Biochemist: A tryptophan on one of the target's strands meets both a strand and a helix of the binder. It belongs to a nucleoside-diphosphate-sugar epimerase from Pseudomonadota.

The target sequence is: MVGAGDVAARAMRFLPKGVSVIALVRRPEAATAWRERGAKVLIADLDDRRGLRRLAGLAPWVWMLAPPPAEGMDDPRSKRLAAALARGGRRPRRLVYVGTSGIYGDRGGAWVRESDPPRPQTGRGKRRLAAERRWRTFARRLGVRLSILRAPGIYAEDRWPLERLRRGWPLPQEPVWTNHIHADDLARALWLATFRGASLRAYHVVDRSALTLSEFYERLAETFDLPAPPRLPLADALAAVPPATASFMRESRRLRSERLREELRLCLRHPTVEGVLAAIAARRETRGQLEEPSRAATGQGARSAGCETYQPR

The starting minibinder, 65 residues long, is: MKKKKVKIQYIIPLGGDDPILVLTFESDNPEHLKSMKEFLEKMVKMSDKDPELKKELEEIIKKNF

The predicted pose of the binder on its target:
């Protein structure tokens, strides 16, 4: 699945000419990779207040993509960062926080709107809710325009969770509903939220896929020529997988996307996982045959009436 | 004709051992200035239902271009 650095890189493809990147890295080991990507690198301990002092007064626009630490019930990274951003003479004018749909917990497959109260059932969900609350407090106190993007499973064509299939862990017979967004569309949502997001408002960044967990992995198995795992009753499947995997399998919900479509007016470039997998399957068949001149790819999903047509160039 | 130096910044914290990215536009190159102005004008159009943000972006363009 796709991480924060990859989403940021995809979003930066839309930048105009002449933008430079400075990477404030915690550890010298990371410096080489970021220099190779064309960034200037400064070493700073970003979990230390002294390192974060460099951020005071710097920028009007912030994309907070950093997840909470893996432990605890709070987000000390968001706490320290908010304090650092507040100390300068210039406050951020826009802040977009990318959180998770995990804050809702299990909803028995029910449809969930952004206005439904969060009910996190895991430590990771509780930490994310704590982070949202800290950014809301920051935004209210300083008059910062805050939009919250709640992202579900972030995927891309080269970032499928195939290891689960290779391990052969069973799938549930009962429906466990999944939600997805292509990394390119999340990157586009970052830009749209910056310029169209209402303050103190949350948005589900979710595509139109209609897949249960088992359907999702069965389609992956078919597309990538891997064995499909057996389906077992949910209780048996939960007992046969690691605790972390089981915790995701216990949470079934479907996210409404009206705010994304109507307020941000995002025209999904990748409307469904199914469509992306079908395109991959077609390309693999073409590779197994003598090459023909490539069929023109259509951009039909990027241009719907009433949707934002911003596209990377 | 003096150099025109426009400075616009974004901060993108990525978390953990990943960096905080600071994106800076600062240039007197006419091609870069044209590209940035066109980008901001597009953002004004995207802000069509938010008059307050639209005004802010227009002021940035006026002040810097």
């Amino acid at each position: 699945m796709v991480g924060a650095g990859d989403v940021a890189a995809r979003a930066m493809r839309f930048l105009p000419k002449g933008v430079s990147v400075i990477a404030l890295v915690r550890r010298p080991e990371a410096a080489t990779a970021w220099r190779e990507r064309g960034a200037k690198v400064l070493i700073a301990d970003l979990d230390d207040r002294r390192g974060l002092r460099r951020l005071a007064g710097l920028a009007p626009w912030v994309w907070m993509l950093a997840p909470p630490p893996a432990e605890g019930m709070d987000d000390p990274r968001s706490k320290r960062l908010a304090a650092a951003l507040a100390r300068g003479g210039r406050r951020p004018r826009r802040l977009v926080y990318v959180g998770t749909s995990g804050i809702y917990g299990d909803r028995g497959g029910a449809w969930v709107r952004e206005s439904d109260p969060p009910r996190p059932q895991t430590g990771r969900g509780k930490r994310r809710l704590a982070a949202e609350r800290r950014w809301r407090t920051f935004a209210r106190r300083l008059g910062v325009r805050l939009s919250i993007l709640r992202a579900p499973g972030i995927y891309a064509e080269d970032r499928w969770p195939l290891e689960r299939l290779r391990r052969g862990w069973p799938l549930p017979q009962e429906p466990v509903w999944t939600n997805h967004i292509h990394a390119d569309d999340l990157a586009r949502a970052l830009w749209l939220a910056t310029f169209r997001g209402a303050s103190l408002r949350a948005y589900h960044v979710v595509d139109r896929s209609a897949l249960t967990l088992s359907e999702f992995y069965e389609r992956l198995a078919e597309t990538f020529d891997l064995p499909a795992p057996p389906r077992l009753p949910l209780a048996d499947a939960l007992a046969a997988v690691p605790p972390a995997t089981a915790s995701f399998m216990r949470e079934s919900r479907r996210l409404r996307s009206e705010r994304l479509r109507e307020e941000l007016r995002l025209c999904l470039r990748h409307p469904t996982v199914e469509g992306v997998l079908a395109a991959i399957a077609a390309r693999r068949e073409t590779r197994g045959q003598l090459e023909e001149p490539s069929r023109a790819a259509t951009g039909q999903g990027a241009r719907s009436a009433g949707c934002e047509t911003y596209q990377p160039r | 004709m003096k150099k025109k130096k426009v400075k616009i910044q974004y901060i993108i914290p990525l978390g953990g051992d990943d960096p905080i990215l600071v994106l800076t536009f600062e240039s007197d190159n006419p091609e870069h200035l044209k590209s940035m102005k066109e980008f901001l004008e597009k953002m004004v159009k995207m802000s069509d239902k938010d008059p307050e943000l639209k005004k802010e972006l227009e002021e940035i363009i006026k002040k810097n271009f």

How do they fit together?

Structural biologist: That tryptophan is W61. The binder's first strand pairs with the target backbone from there to A66, its second pairs with target S20 to L24, and its helices cover target P16, W191 and F195. All structures and outcomes here are computed, not measured, with each effect judged by comparing predicted interfaces.

Biochemist: Binder G15, in the first strand, only grazes target A66, P67 and R77. What does G15L do?

Structural biologist: It is predicted to be damaging. Leucine reaches target R77, but binder Q9 and Y10 lose contacts, so the bulk may disturb the strand. The starting sequence remains the working design, our basis for comparison.

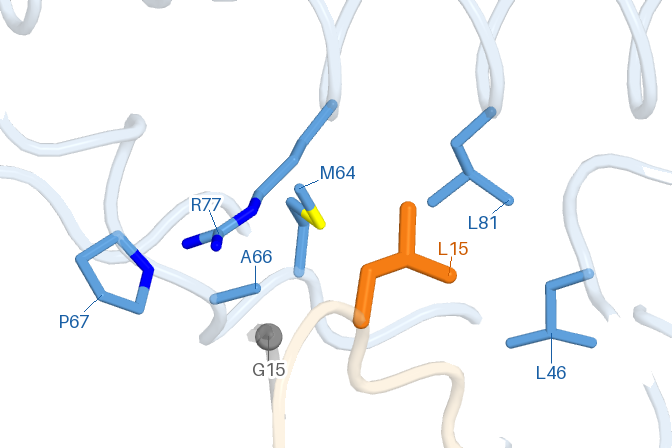
G15L is shown with the old residue gray, the new one orange, and target residues including A66, P67 and R77 blue. Dashes in these pictures mark polar contacts in a single prediction; the description keeps to bonds found in a majority of the models.

Biochemist: On the same strand, I11 rests against target L55 and A59. What about I11T?

Structural biologist: That is predicted to be tolerated, without gain, so isoleucine stays. Threonine gives up those contacts but keeps the backbone hydrogen bonds to target W61 and W63, which may matter more.

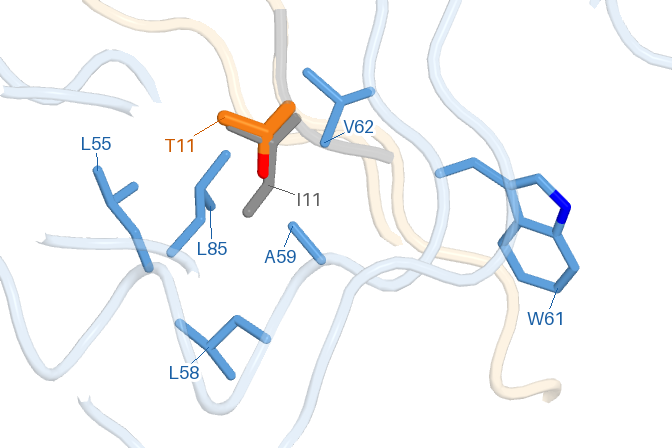
I11T is shown with target L55, A59 and W61.

Biochemist: F39, in the binder's first helix, touches target P16 and W191. And F39V?

Structural biologist: The prediction is damaging. This variant cannot be placed reliably on the target, so its contacts are unknown; valine may be too short to span that surface.

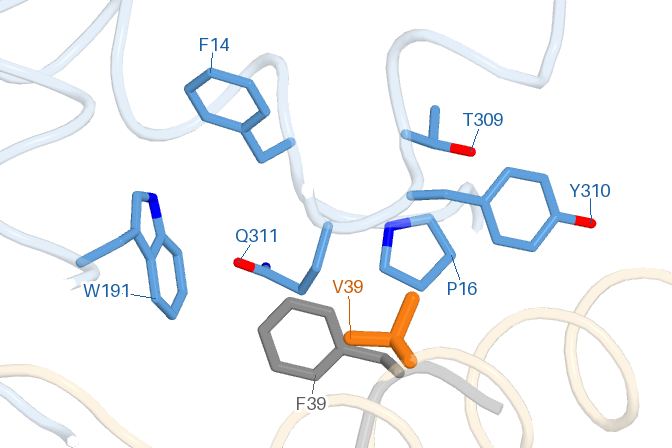
F39V appears beside target F14, P16 and W191.

Biochemist: Binder P13, in the first strand, contacts target M64 and L81 and bonds to the backbone of L65 and A66. How does P13A fare?

Structural biologist: It is predicted to be advantageous and enters the working design. Alanine keeps M64 and those bonds, and adds a backbone hydrogen bond with target W63. Unlike proline it has an amide hydrogen to donate, which probably completes the strand pairing.

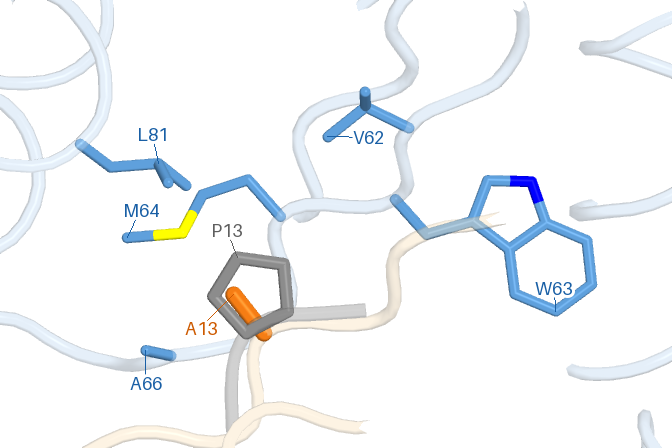
P13A is drawn with target W63, M64, A66 and L81.

Biochemist: Earlier in that strand, Q9 lies against target L58 and A59. What happens with Q9V?

Structural biologist: It comes out as tolerated and is not kept. Valine still touches L58, which may be enough here.

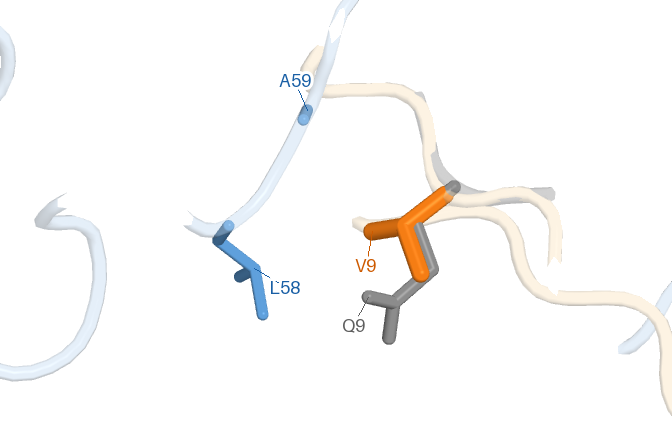
Q9V is shown beside target L58 and A59.

Biochemist: The first strand's I12 sits among target M12, W63 and L65. Does I12L matter?

Structural biologist: It is predicted to be damaging. Leucine retains only W63. The two side chains are the same size, so the fit seems to depend on where they branch.

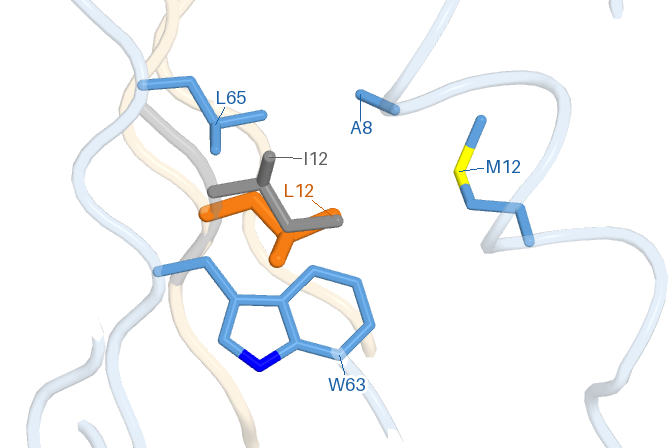
I12L appears among target A8, M12, W63 and L65.

Biochemist: P19, in the binder's second strand, meets target A23 and W34. What about P19L?

Structural biologist: The change is predicted to be tolerated, and the working design stays as it is. Leucine holds on to W34 alone, suggesting that the A23 contact contributes little.

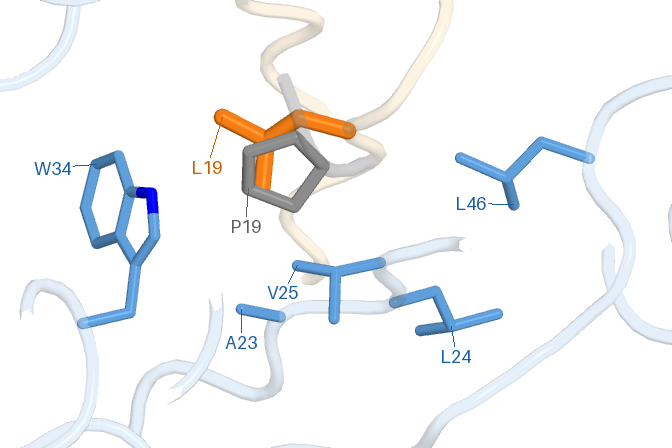
P19L is drawn with target A23, V25 and W34.

Biochemist: Binder M36, in the first helix, leans on target P16. And M36F?

Structural biologist: Tolerated, by prediction, and not carried forward. The ring touches the same proline, so its extra bulk apparently finds nothing more to cover.

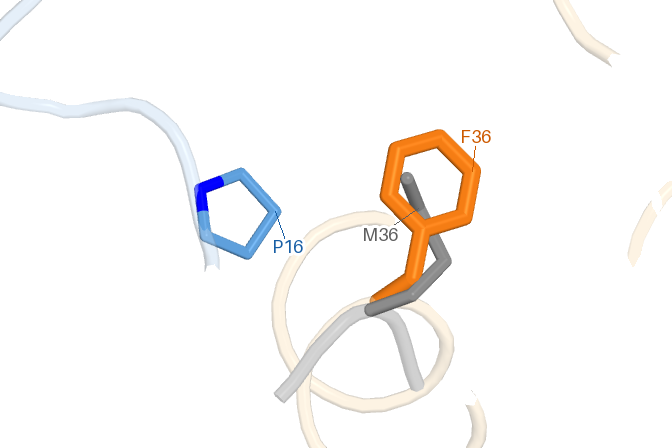
M36F is shown next to target P16.

Biochemist: Along that helix, K42 contacts target Y310. What does K42H do?

Structural biologist: It is predicted to make no real difference, so lysine stays. Histidine keeps Y310 and adds a hydrogen bond to target E308; the contacts don't explain why that brings no gain.

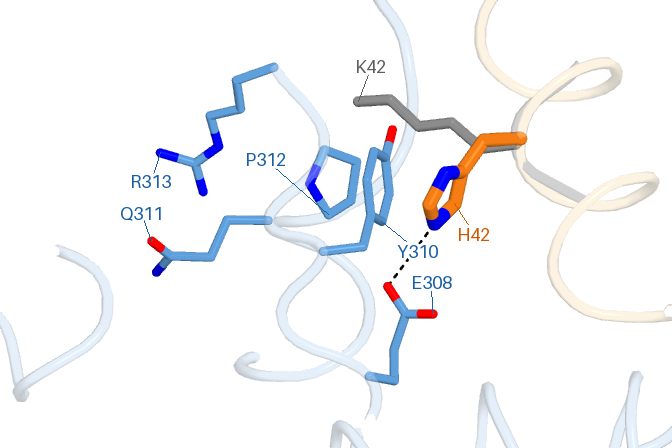
K42H appears with target E308 and Y310.

Biochemist: Binder P19 still rests on target A23 and W34. How about P19G?

Structural biologist: This is predicted to be advantageous and joins P13A in the working design. Glycine only brushes target L24 and L46, but the backbone of binder D18 gains a hydrogen bond to target W34. Since leucine brings no benefit, the likely cause is glycine's flexibility or small size, beyond simply removing proline.

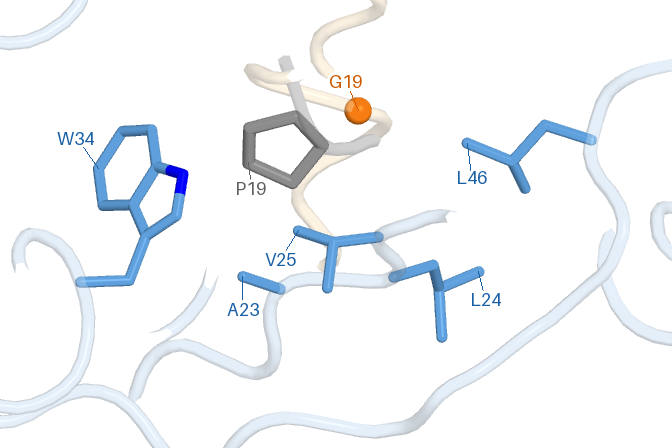
P19G is drawn with target A23, L24, W34 and L46.

Biochemist: The second strand's V22 pairs with the backbone of target I22 and touches target L58. What follows from V22F?

Structural biologist: The variant is predicted to be damaging. Phenylalanine keeps both interactions and also presses against I22, but binder Q9, Y10 and I11 each lose a contact. The ring may crowd the first strand.

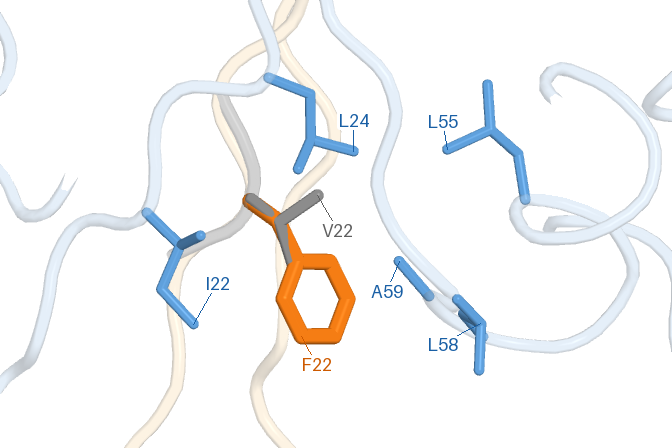
V22F is shown among target I22, L24, L55 and L58.

Biochemist: Back at binder M36, against target P16, what about M36L?

Structural biologist: Leucine is predicted to be tolerated and is not adopted. It too touches P16, so this spot seems to accept various hydrophobic shapes.

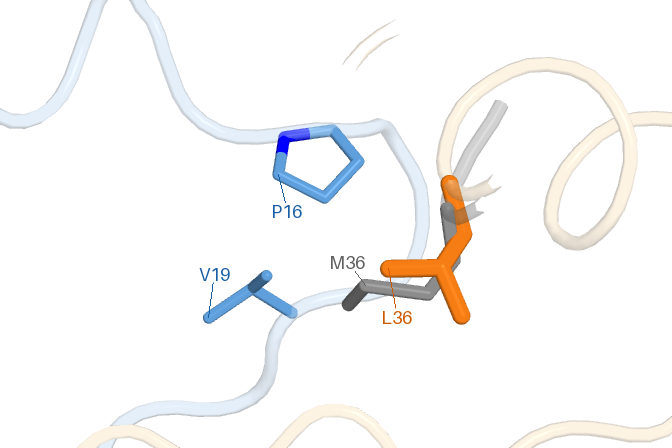
M36L appears beside target P16 and V19.

Biochemist: And I12Y, where the binder's isoleucine meets target M12, W63 and L65?

Structural biologist: That is predicted to be severely damaging. Tyrosine contacts only W63, while binder Y10 loses W63 and binder L14 loses target A4. Together with the leucine result, this suggests a snug pocket that cannot take a large ring.

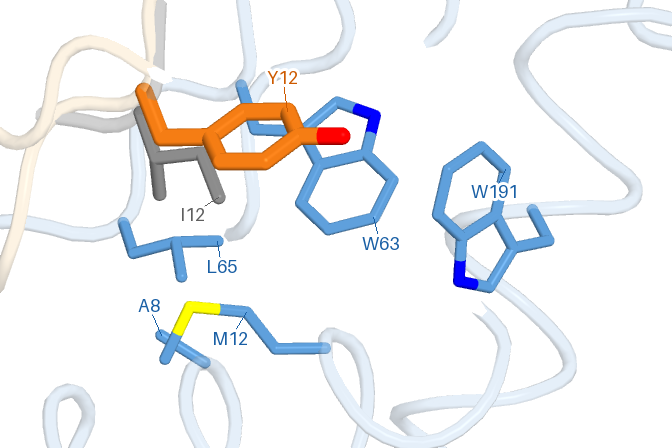
I12Y is drawn with target M12, W63, L65 and W191.

Biochemist: Binder L21, in the second strand, nestles among target M12, V21, A23 and W34. What does L21E do?

Structural biologist: A strongly damaging effect is predicted. Glutamate keeps all but A23, and binder D18 loses its bond to W34. Burying a charge among nonpolar side chains is probably the main cost.

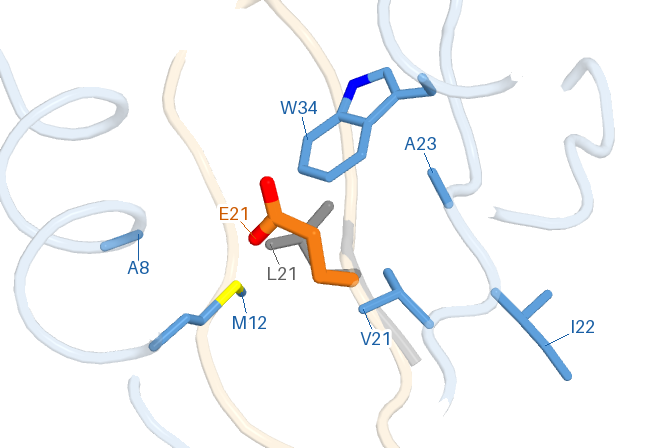
L21E is shown among target M12, V21, A23 and W34.

Biochemist: What about the opposite charge in place of that leucine, L21K?

Structural biologist: It is also predicted to be strongly damaging. Lysine retains only target V21 and W34. With both charges faring badly, the patch appears to need a hydrophobic partner.

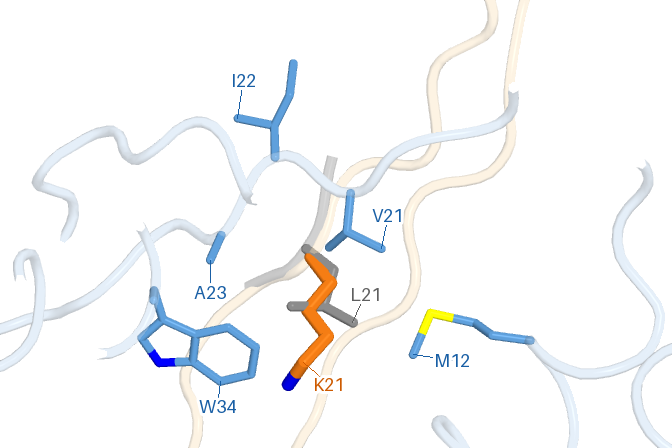
L21K appears with target M12, V21, A23 and W34.

Biochemist: Binder Q9 now touches just target L58. How does Q9D fare?

Structural biologist: It comes out as damaging. Aspartate leaves L58 and scarcely reaches target P60, while binder Y10 and I11 lose contacts. Valine is tolerated here, so aspartate's charge or poor suitability for strands is a likelier cause than its shortness.

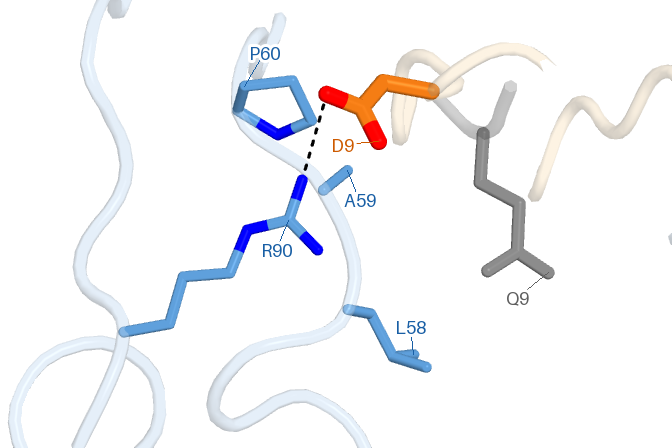
Q9D is drawn beside target L58, A59 and P60.

Biochemist: Next to it, binder Y10 lies against target W61 and W63 and hydrogen-bonds to W63. What about Y10M?

Structural biologist: It is predicted to be advantageous, and the working design takes it on. Methionine touches both tryptophans without that bond. Elsewhere, binder E31 gains a salt bridge with target K17, and binder S47 bonds to the backbone of target F195. A flexible chain may fit the rings more easily and let the binder settle.

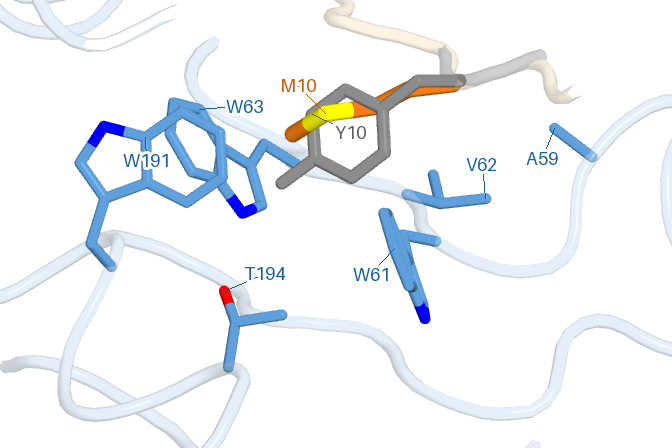
Y10M is shown with target W61, W63 and W191.

Biochemist: Which design is best overall?

Structural biologist: The one carrying P13A, P19G and Y10M, whose predicted interface is confident and far better than the starting one.

Its sequence is: MKKKKVKIQMIIALGGDDGILVLTFESDNPEHLKSMKEFLEKMVKMSDKDPELKKELEEIIKKNF

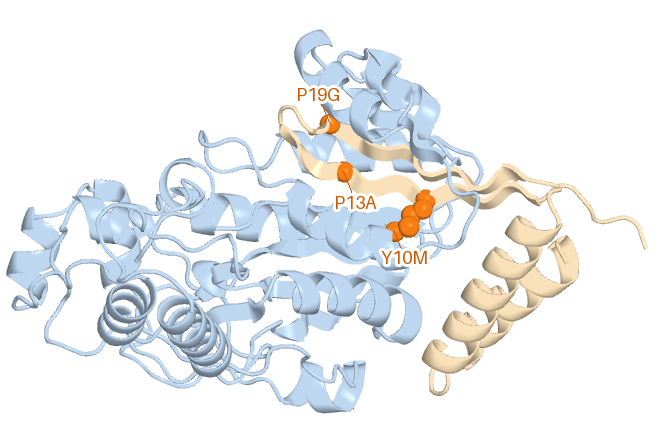
The final complex shows the target in pale blue and the binder in pale orange, with the changes Y10M, P13A and P19G as orange spheres.

Biochemist: So what does this target want from a binder?

Structural biologist: The predictions favor backbone pairing along both strands, through binder positions 11, 13, 20, 22 and 24, with alanine over proline at 13 and glycine at 19. They also favor well-fitted hydrophobic side chains: methionine at 10 against the target's tryptophans, isoleucine at 12, leucine at 21, compact valine at 22, and phenylalanine at 39 against target P16 and W191. Binder positions 11, 36 and 42 accept the alternatives tried, and 9 accepts valine.

They argue most strongly against charge at 21 and tyrosine at 12, and also against leucine at 12 or 15, phenylalanine at 22, valine at 39 and aspartate at 9.